Binder design against an EthD domain-containing protein

A histidine on one of the target's helices sits amid a site that also takes in nearby loops and both ends of the chain. The target is an EthD domain-containing protein from Chloroflexota, and the binder is a 63-residue minibinder. Every structure and binding outcome here is computed, not measured.

Target sequence: MEGRYPNGLLLAITNCNDASKGDEFDRWYNHIHFPDVTASGIFKHPIRFANTDPDSPRGQYAATYETDYEDAAIALADNREASAKLRPDGGRGSELIESVFVDVFKRTGGEFSTSVRPTRGILLVLSNCTDPSREEEFNRWYEDVHFPDILNVGQFHTAYRYENVNPESSAKYLAIYETDNADPADARAQHTKLMEGWGQQRHLFSDMEVVSSMTARRVWPRLD

Starting binder: MVDIDDLTLSELREIFERRTGSRPPRDGDFFVEDDRLRHRSDDGTVSVAEAFFDPEAGLLLIR

Modelled complex:
């Protein structure tokens, strides 16, 4: 069982801008970029995921980094300060990276529990509420109805919800669902099929905007 | 010689245990710095294994 720090999350959705250099991009990400991002110890538990849809306009890869800071906005500020001291000339960049979406999120909700089941894949969902007068209702629905329904189907063992610390971002909210299925697109497909079999109304909250959604398989570090 | 990208977390812990005499805790992260495999624990303690990374080949060299 891995160490988990879900109080906050740095999410980076990226593309490799040269398809012929995918192996070079992967090695740089895993062995240069991840160590540089985590060098301060503020962001930890780096995992890289590959989108199950290789042609997706939503991005080819997602990387997640966790923090045990209670306030992820402070984690972001402290990490920027520490990084400037550790790498005054900047990090060891790559010309291959194209950033699609990069933000830091603070976990919402109360106590959390971590599953003993491994995280081999994720479903991530970036969202907004389109009616500000319903935002409290949206957040209650997400926590009290949506998450329990998804977890009760049994295809995802863990769900975390976050609020973006960047008020200028295109997406205010992030939900991450974790599965021990190495084929998370299959987990999502089975989830959808089982929900239809339950006969329950499963439409989205009427004022929920889905900015981006992907299923992604864990590619590094590897699990047994 | 092994490709580090083919190693699982369990295999990385076994390499560290063999090279240092103790199994690293389940928390923390493995990384490469100065061509050597390292582990940083939650308290910031860094352990170094005698297992070298060849950046051109992407290979972890084990004695």
């Amino acid at each position: 069982m891995e160490g988990r720090y879900p109080n906050g999350l740095l999410l980076a959705i990226t593309n490799c801008n040269d398809a012929s250099k995918g192996d070079e991009f992967d090695r740089w990400y895993n062995h240069i970029h991840f160590p540089d991002v985590t060098a301060s110890g503020i962001f930890k538990h780096p995992i890289r995921f590959a989108n199950t849809d290789p042609d997706s306009p939503r991005g080819q890869y997602a990387a997640t980094y966790e923090t045990d800071y209670e306030d992820a906005a402070i984690a972001l500020a402290d990490n920027r300060e520490a990084s400037a001291k550790l790498r005054p000339d900047g990090g060891r960049g790559s010309e291959l990276i194209e950033s699609v979406f990069v933000d830091v999120f603070k976990r919402t909700g109360g106590e959390f529990s971590t599953s003993v089941r491994p995280t081999r894949g994720i479903l991530l969902v970036l969202s907004n509420c389109t009616d500000p007068s319903r935002e409290e209702e949206f957040n209650r629905w997400y926590e009290d109805v949506h998450f329990p329904d998804i977890l009760n189907v049994g295809q995802f063992h863990t769900a975390y919800r976050y609020e973006n610390v960047n008020p200028e971002s295109s997406a205010k909210y992030l939900a991450i669902y974790e599965t021990d299925n190495a084929d998370p697109a299959d987990a999502r497909a089975q989830h959808t099929k089982l929900m239809e079999g339950w006969g329950q109304q499963r439409h989205l909250f009427s004022d929920m905007e889905v900015v981006s959604s992907m299923t992604a398989r864990r590619v590094w570090p590897r699990l047994d | 010689m092994v490709d580090i990208d083919d190693l699982t977390l369990s295999e990385l812990r076994e390499i560290f245990e063999r090279r240092t005499g103790s199994r690293p805790p389940r928390d923390g992260d493995f990384f490469v710095e100065d061509d050597r495999l390292r582990h940083r624990s939650d308290d910031g303690t860094v352990s170094v294994a005698e297992a070298f990374f060849d950046p051109e080949a992407g290979l972890l060299l084990i004695r």

Each round applies mutations to the binder and compares the result with the best design so far, initially the starting one.

1. Does D5H/D6W weaken or strengthen association with the target? It is predicted to weaken it. Binder loop residue Asp5 hydrogen-bonds to target His31 and Trp220, while its neighbour Asp6 only grazes target Arg222. The variant has no reliable pose. Losing the Asp5 carboxylate may matter, but so may the bulky tryptophan.

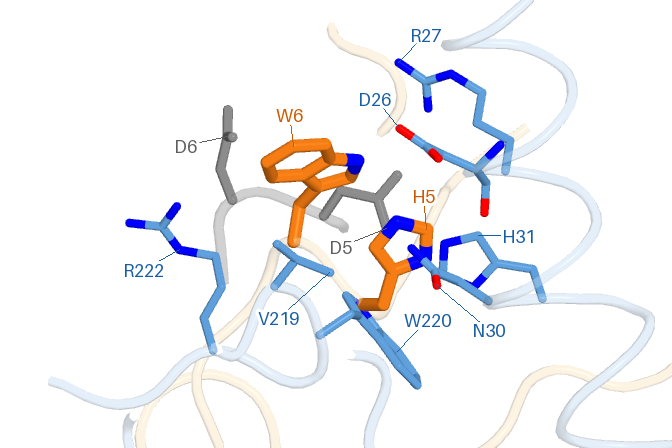
D5H/D6W overlaid on the earlier pose near target His31, Trp220 and Arg222, with old side chains gray, new ones orange and target residues blue. Here and below, any dashes link polar atoms that lie close in one sampled model; some don't hold up in repeat predictions, and the text doesn't count them.

2. What does D3E/L7V do to the interaction? It loosens it in the prediction, and placement becomes uncertain. In the binder's opening loop, Asp3 has no steady target contact and Leu7 just brushes target Arg222, so direct contacts do not explain the loss.

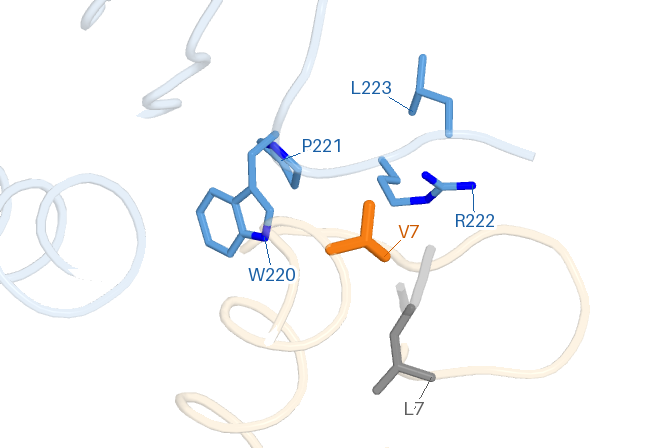
L7V overlaid on the earlier pose, with target Trp220 to Leu223.

3. Does T8Y/F30L/V32F disrupt association? Yes, it is predicted to. Binder loop residue Thr8 packs against the target's tail, Arg222 to Asp224, and hydrogen-bonds to Asp224. Phe30 and Val32, in the binder's first strand, hardly reach the target. No dependable pose emerges, and the three mutations cannot be separated here.

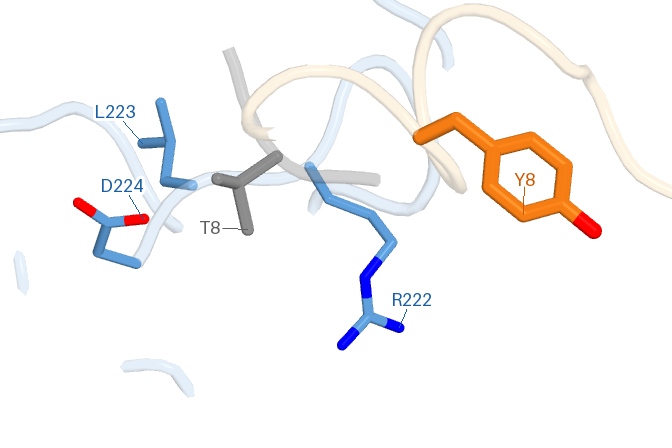
T8Y overlaid on the earlier pose, with target Arg222, Leu223 and Asp224.

4. Will D5I/D27R/A57G let the binder engage more strongly? No, weaker binding is predicted, with no settled pose. Isoleucine cannot make the side-chain hydrogen bonds of binder Asp5. The other two loop positions have only marginal contacts: Asp27 with target Gly3 and Tyr5, and Ala57 with target Arg27.

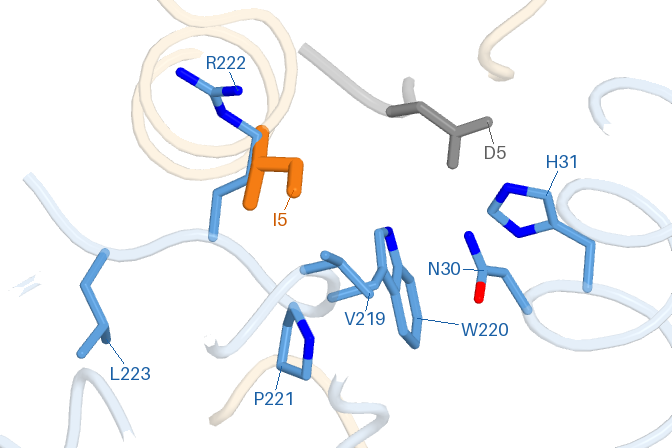
D5I overlaid on the earlier pose, with target Asn30, His31 and Trp220.

5. Where does L7F stand against the best design so far? Behind it in predicted binding, and without a trustworthy pose. Binder Leu7 scarcely meets the target, so contacts offer little explanation. Perhaps leucine helps shape the loop that presents binder Asp5 and Thr8.

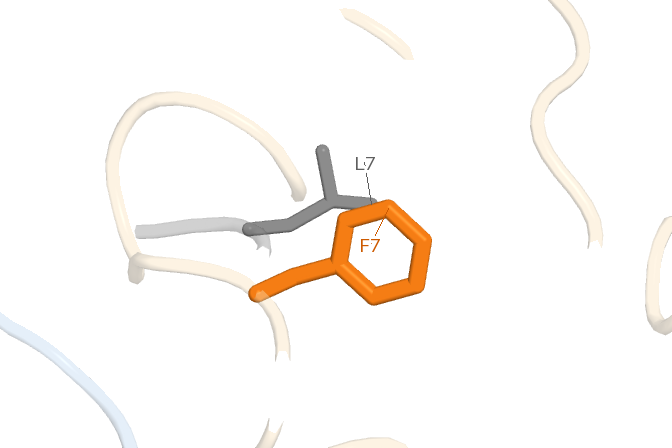
L7F overlaid on the earlier pose, with no target residue near enough to draw.

6. Is binding up, down or flat after T8L? Down, by prediction. Leucine is larger than binder Thr8 and has no hydroxyl to offer target Asp224. The pose becomes uncertain, suggesting that hydrophobic bulk cannot replace a small polar side chain here.

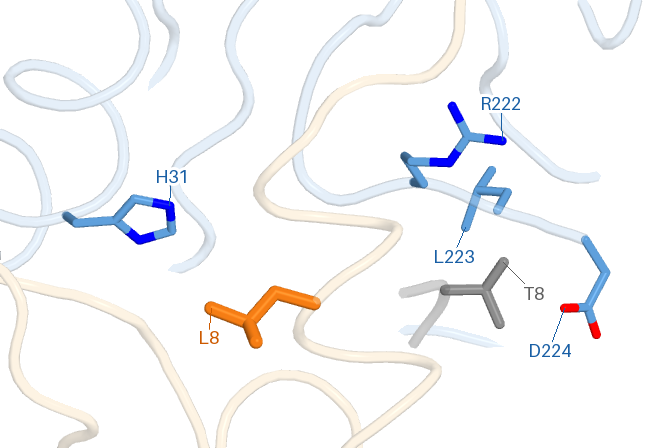
T8L overlaid on the earlier pose, with target Arg222, Leu223 and Asp224.

7. Does L7M/D27A/V32A weaken or strengthen association? The prediction is weaker association, with no clear placement. All three binder residues touch the target only lightly, Val32 at target His31 and Pro35, so contacts do not identify a cause. Every variant replacing Leu7 has so far fared worse.

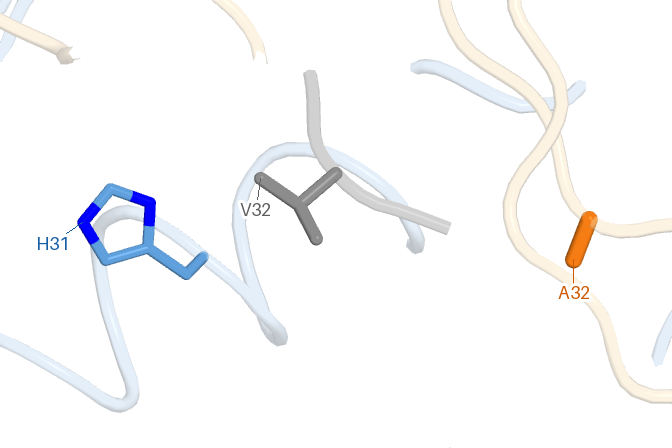
V32A overlaid on the earlier pose, with target His31.

8. What does T8Y alone do to the interaction? It loosens the modelled interaction and leaves the pose unresolved, so it could account for round 3 by itself. Tyrosine has a hydroxyl, but on the far end of a large ring, probably misplaced for the bond that binder Thr8 makes to target Asp224.

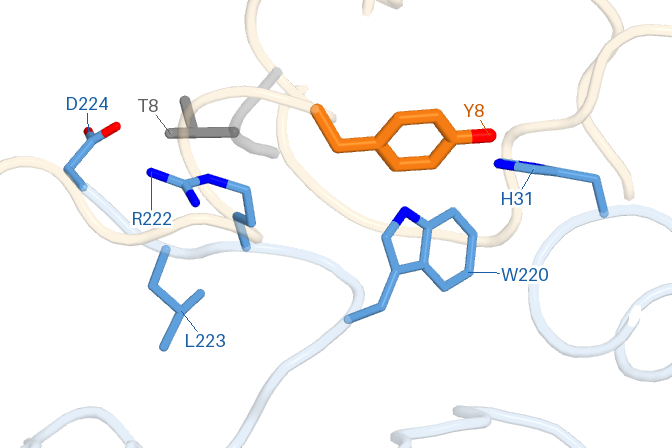
T8Y overlaid on the earlier pose, with target Trp220 and Arg222 to Asp224.

9. Does D5V disrupt association? Yes, according to the prediction, which finds no reliable pose. Valine is close to aspartate in size but cannot hydrogen-bond to target His31 or Trp220. Together with rounds 1 and 4, this suggests that binder position 5 needs aspartate's polar end.

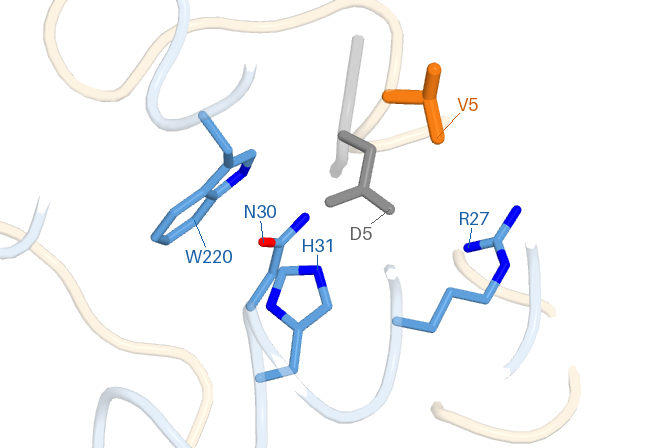
D5V overlaid on the earlier pose, with target Asn30, His31 and Trp220.

10. Will F31Y/L59R let the binder engage more strongly? Yes, stronger binding is predicted. In the binder's first strand, Tyr31 rests on target Pro35 just as phenylalanine did, a pairing that suits an aromatic ring. Position 59, in the fifth strand, has no steady contact before or after. Binder Arg26 newly touches target Met1, but the contacts do not show which mutation helps. Both are carried forward.

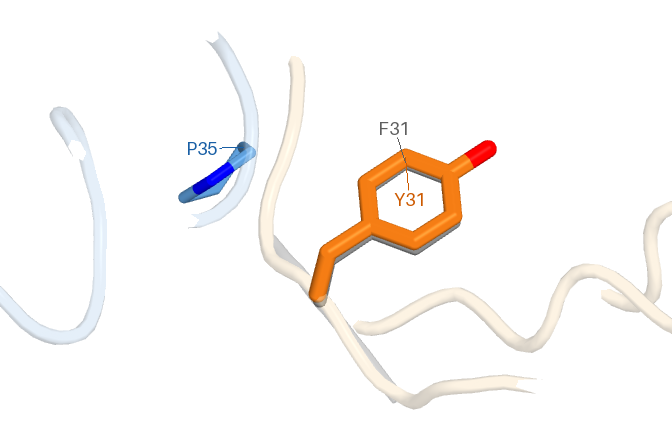
F31Y with target Pro35.

11. Where does T8I stand against the best design so far? Far behind in predicted binding, with no credible pose. Isoleucine keeps the branched shape of binder Thr8 but is larger and lacks its hydroxyl, which again points to a snug, polar fit at target Asp224.

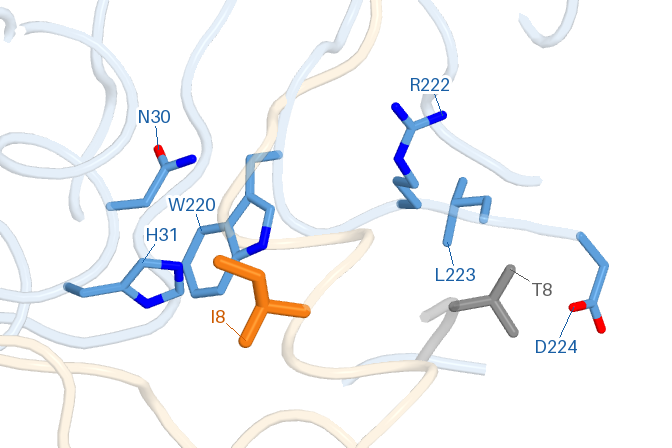
T8I overlaid on the earlier pose, with target Arg222, Leu223 and Asp224.

12. Is binding up, down or flat after D29V? Sharply up, by prediction. Asp29, in the binder's first strand, hydrogen-bonds to the backbone of target His45 and lies against target Pro46. Valine gives up that bond but packs against both prolines, Pro35 and Pro46. Further along the strand, binder Tyr31 and Val32 now contact target His31, Val32 also through a backbone hydrogen bond. A nonpolar, strand-favouring residue probably suits the prolines better than a charge does and helps seat the strand. D29V is kept.

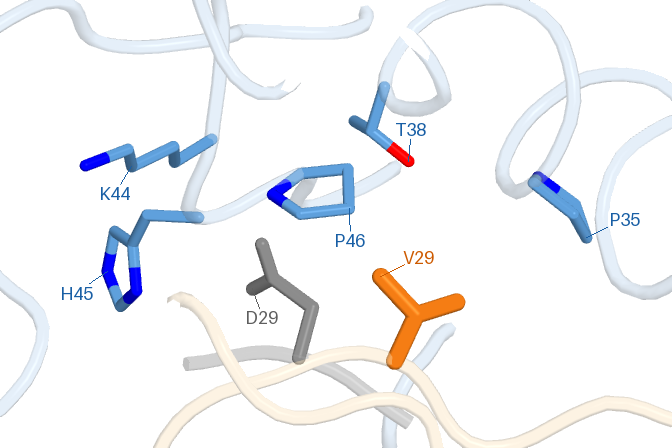
D29V with target Pro35, His45 and Pro46.

13. Does L7F/L9M/D42E weaken or strengthen association? It is predicted to weaken it greatly, and the pose is in doubt. Leu9, in the binder's helix, packs against target Leu223 and forms a backbone hydrogen bond with target Arg222. Binder loop residue Asp42 hydrogen-bonds to target Tyr5 and touches Lys44. Either replacement could hurt, but L7F was already unfavourable alone.

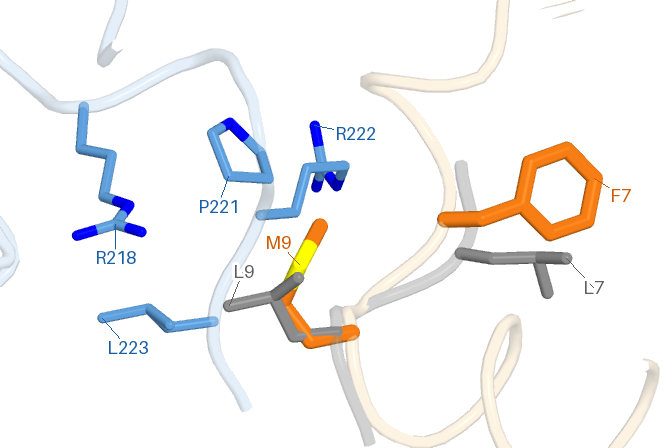
L9M and L7F overlaid on the earlier pose, with target Pro221, Arg222 and Leu223.

14. What does R26L/V32A/D43A do to the interaction? It tightens it in the prediction. Binder Arg26, in a loop, has no steady contact by this stage, whereas leucine packs against target Met1, a natural nonpolar partner. Ala32 keeps the packing and backbone bond to target His31, and loop position 43 still has no steady contact. Elsewhere, binder Asp5 gains a hydrogen bond to target Asn30, binder Arg13 one to the Met1 backbone, and binder Asp27 a salt bridge to target Lys44. Binder Val29 loses target Pro35, and binder Asp42 loses target Tyr5. No single mutation can be credited, and all three are kept.

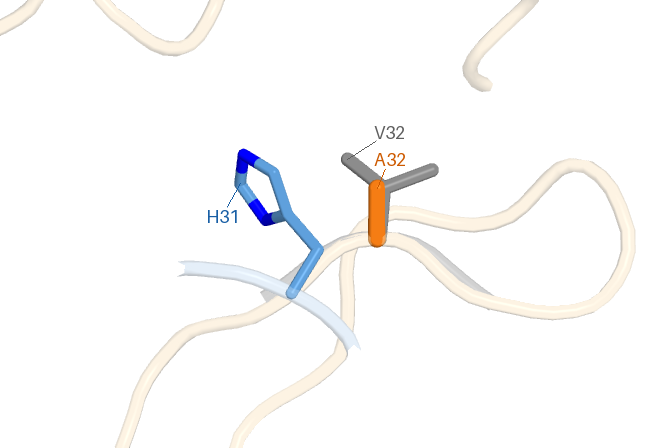
V32A with target His31.

15. Does T8V/Y31T disrupt association? Yes, severely in the prediction, leaving no convincing pose. Valine matches binder Thr8 in shape but lacks the hydroxyl for target Asp224. Threonine at binder position 31 removes the ring lying against target His31 and Pro35. Either loss could be responsible.

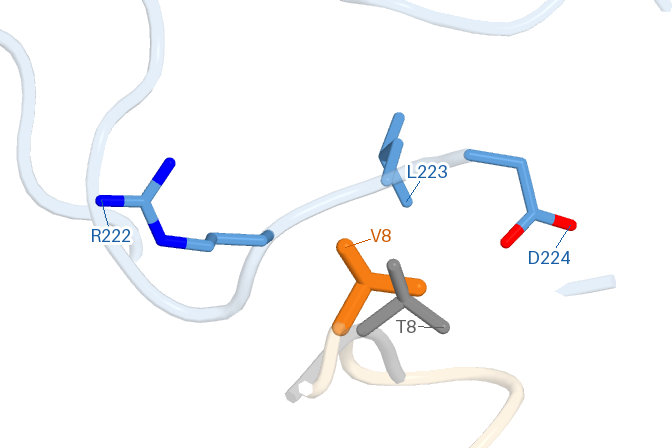
T8V overlaid on the earlier pose, with target Arg222, Leu223 and Asp224.

16. Will Y31L let the binder engage more strongly? No, much weaker binding is predicted, and placement is uncertain. Leucine is hydrophobic but lacks the flat face of binder Tyr31, which suggests that target His31 and Pro35 favour an aromatic partner.

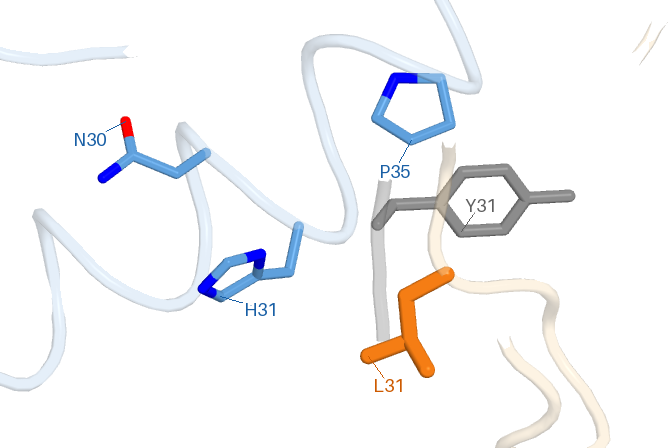
Y31L with target Asn30, His31 and Pro35.

17. Where does L12Y/Y31N stand against the best design so far? Far behind in predicted binding. Binder Asn31 still touches target His31 and Pro35 and adds a hydrogen bond to the His31 backbone. In the binder's helix, Leu12 grazes target Trp220, while tyrosine there makes no steady contact. The new bond may be poor compensation for the lost ring, though L12Y could also contribute.

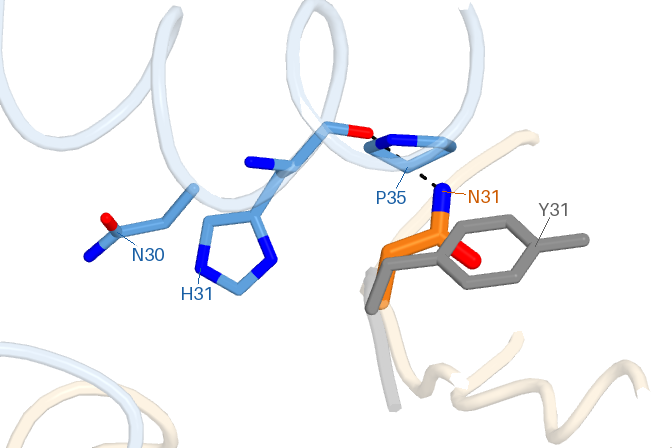
Y31N with target Asn30, His31 and Pro35.

18. Is binding up, down or flat after L9F/Y31F/G58F? Down, by prediction. Binder Phe9 keeps its contacts with target Glu2, Pro221 and Arg222 but loses Leu223, and binder Thr8 stops packing against Arg222. Binder Phe31 retains target His31 and Pro35, and Phe58, in the fifth strand, retains a backbone hydrogen bond to target Arg27. Binder Val29 gains target Thr38. A poorer fit along the target's tail is plausible, but no mutation is isolated.

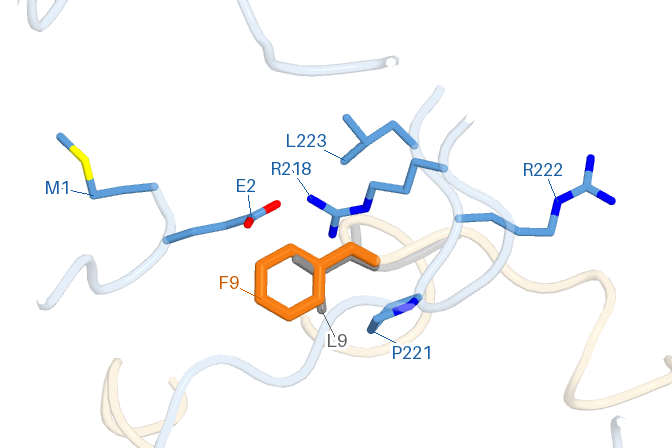
L9F with target Glu2, Pro221, Arg222 and Leu223.

The best design overall comes from round 14 and carries R26L/D29V/F31Y/V32A/D43A/L59R. It has a confidently modelled interface and is predicted to bind far better than the starting design.

Final binder: MVDIDDLTLSELREIFERRTGSRPPLDGVFYAEDDRLRHRSDAGTVSVAEAFFDPEAGRLLIR

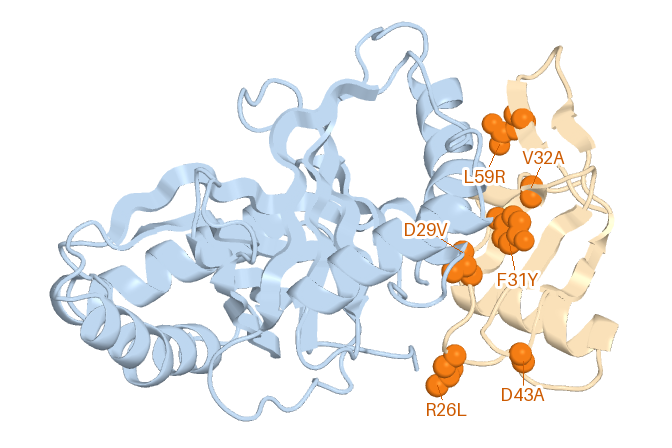
The final complex, with the target pale blue, the binder pale orange and side chains that differ from the start as orange spheres.

The predictions favour a binder whose first strand lies against target His31, Pro35 and Pro46. That strand does best with a compact nonpolar valine at position 29 and an aromatic ring at 31, while alanine at 32 is enough to keep the backbone bond to His31. In the binder's opening loop, the predictions favour Asp5 for hydrogen bonds to target Asn30 and His31, and Thr8 for one to target Asp224, with Leu9 packing along the target's tail.

Around this core, the final model places binder Leu26 on target Met1, binder Asp27 and Asp42 in salt bridges with target Lys44, and binder Glu33 in one with target Arg92, though none is tested alone. The predictions argue against nonpolar or bulky replacements at binder positions 5 and 8, a return to aspartate at 29, losing the ring at 31, and replacing Leu7, however little it touches the target.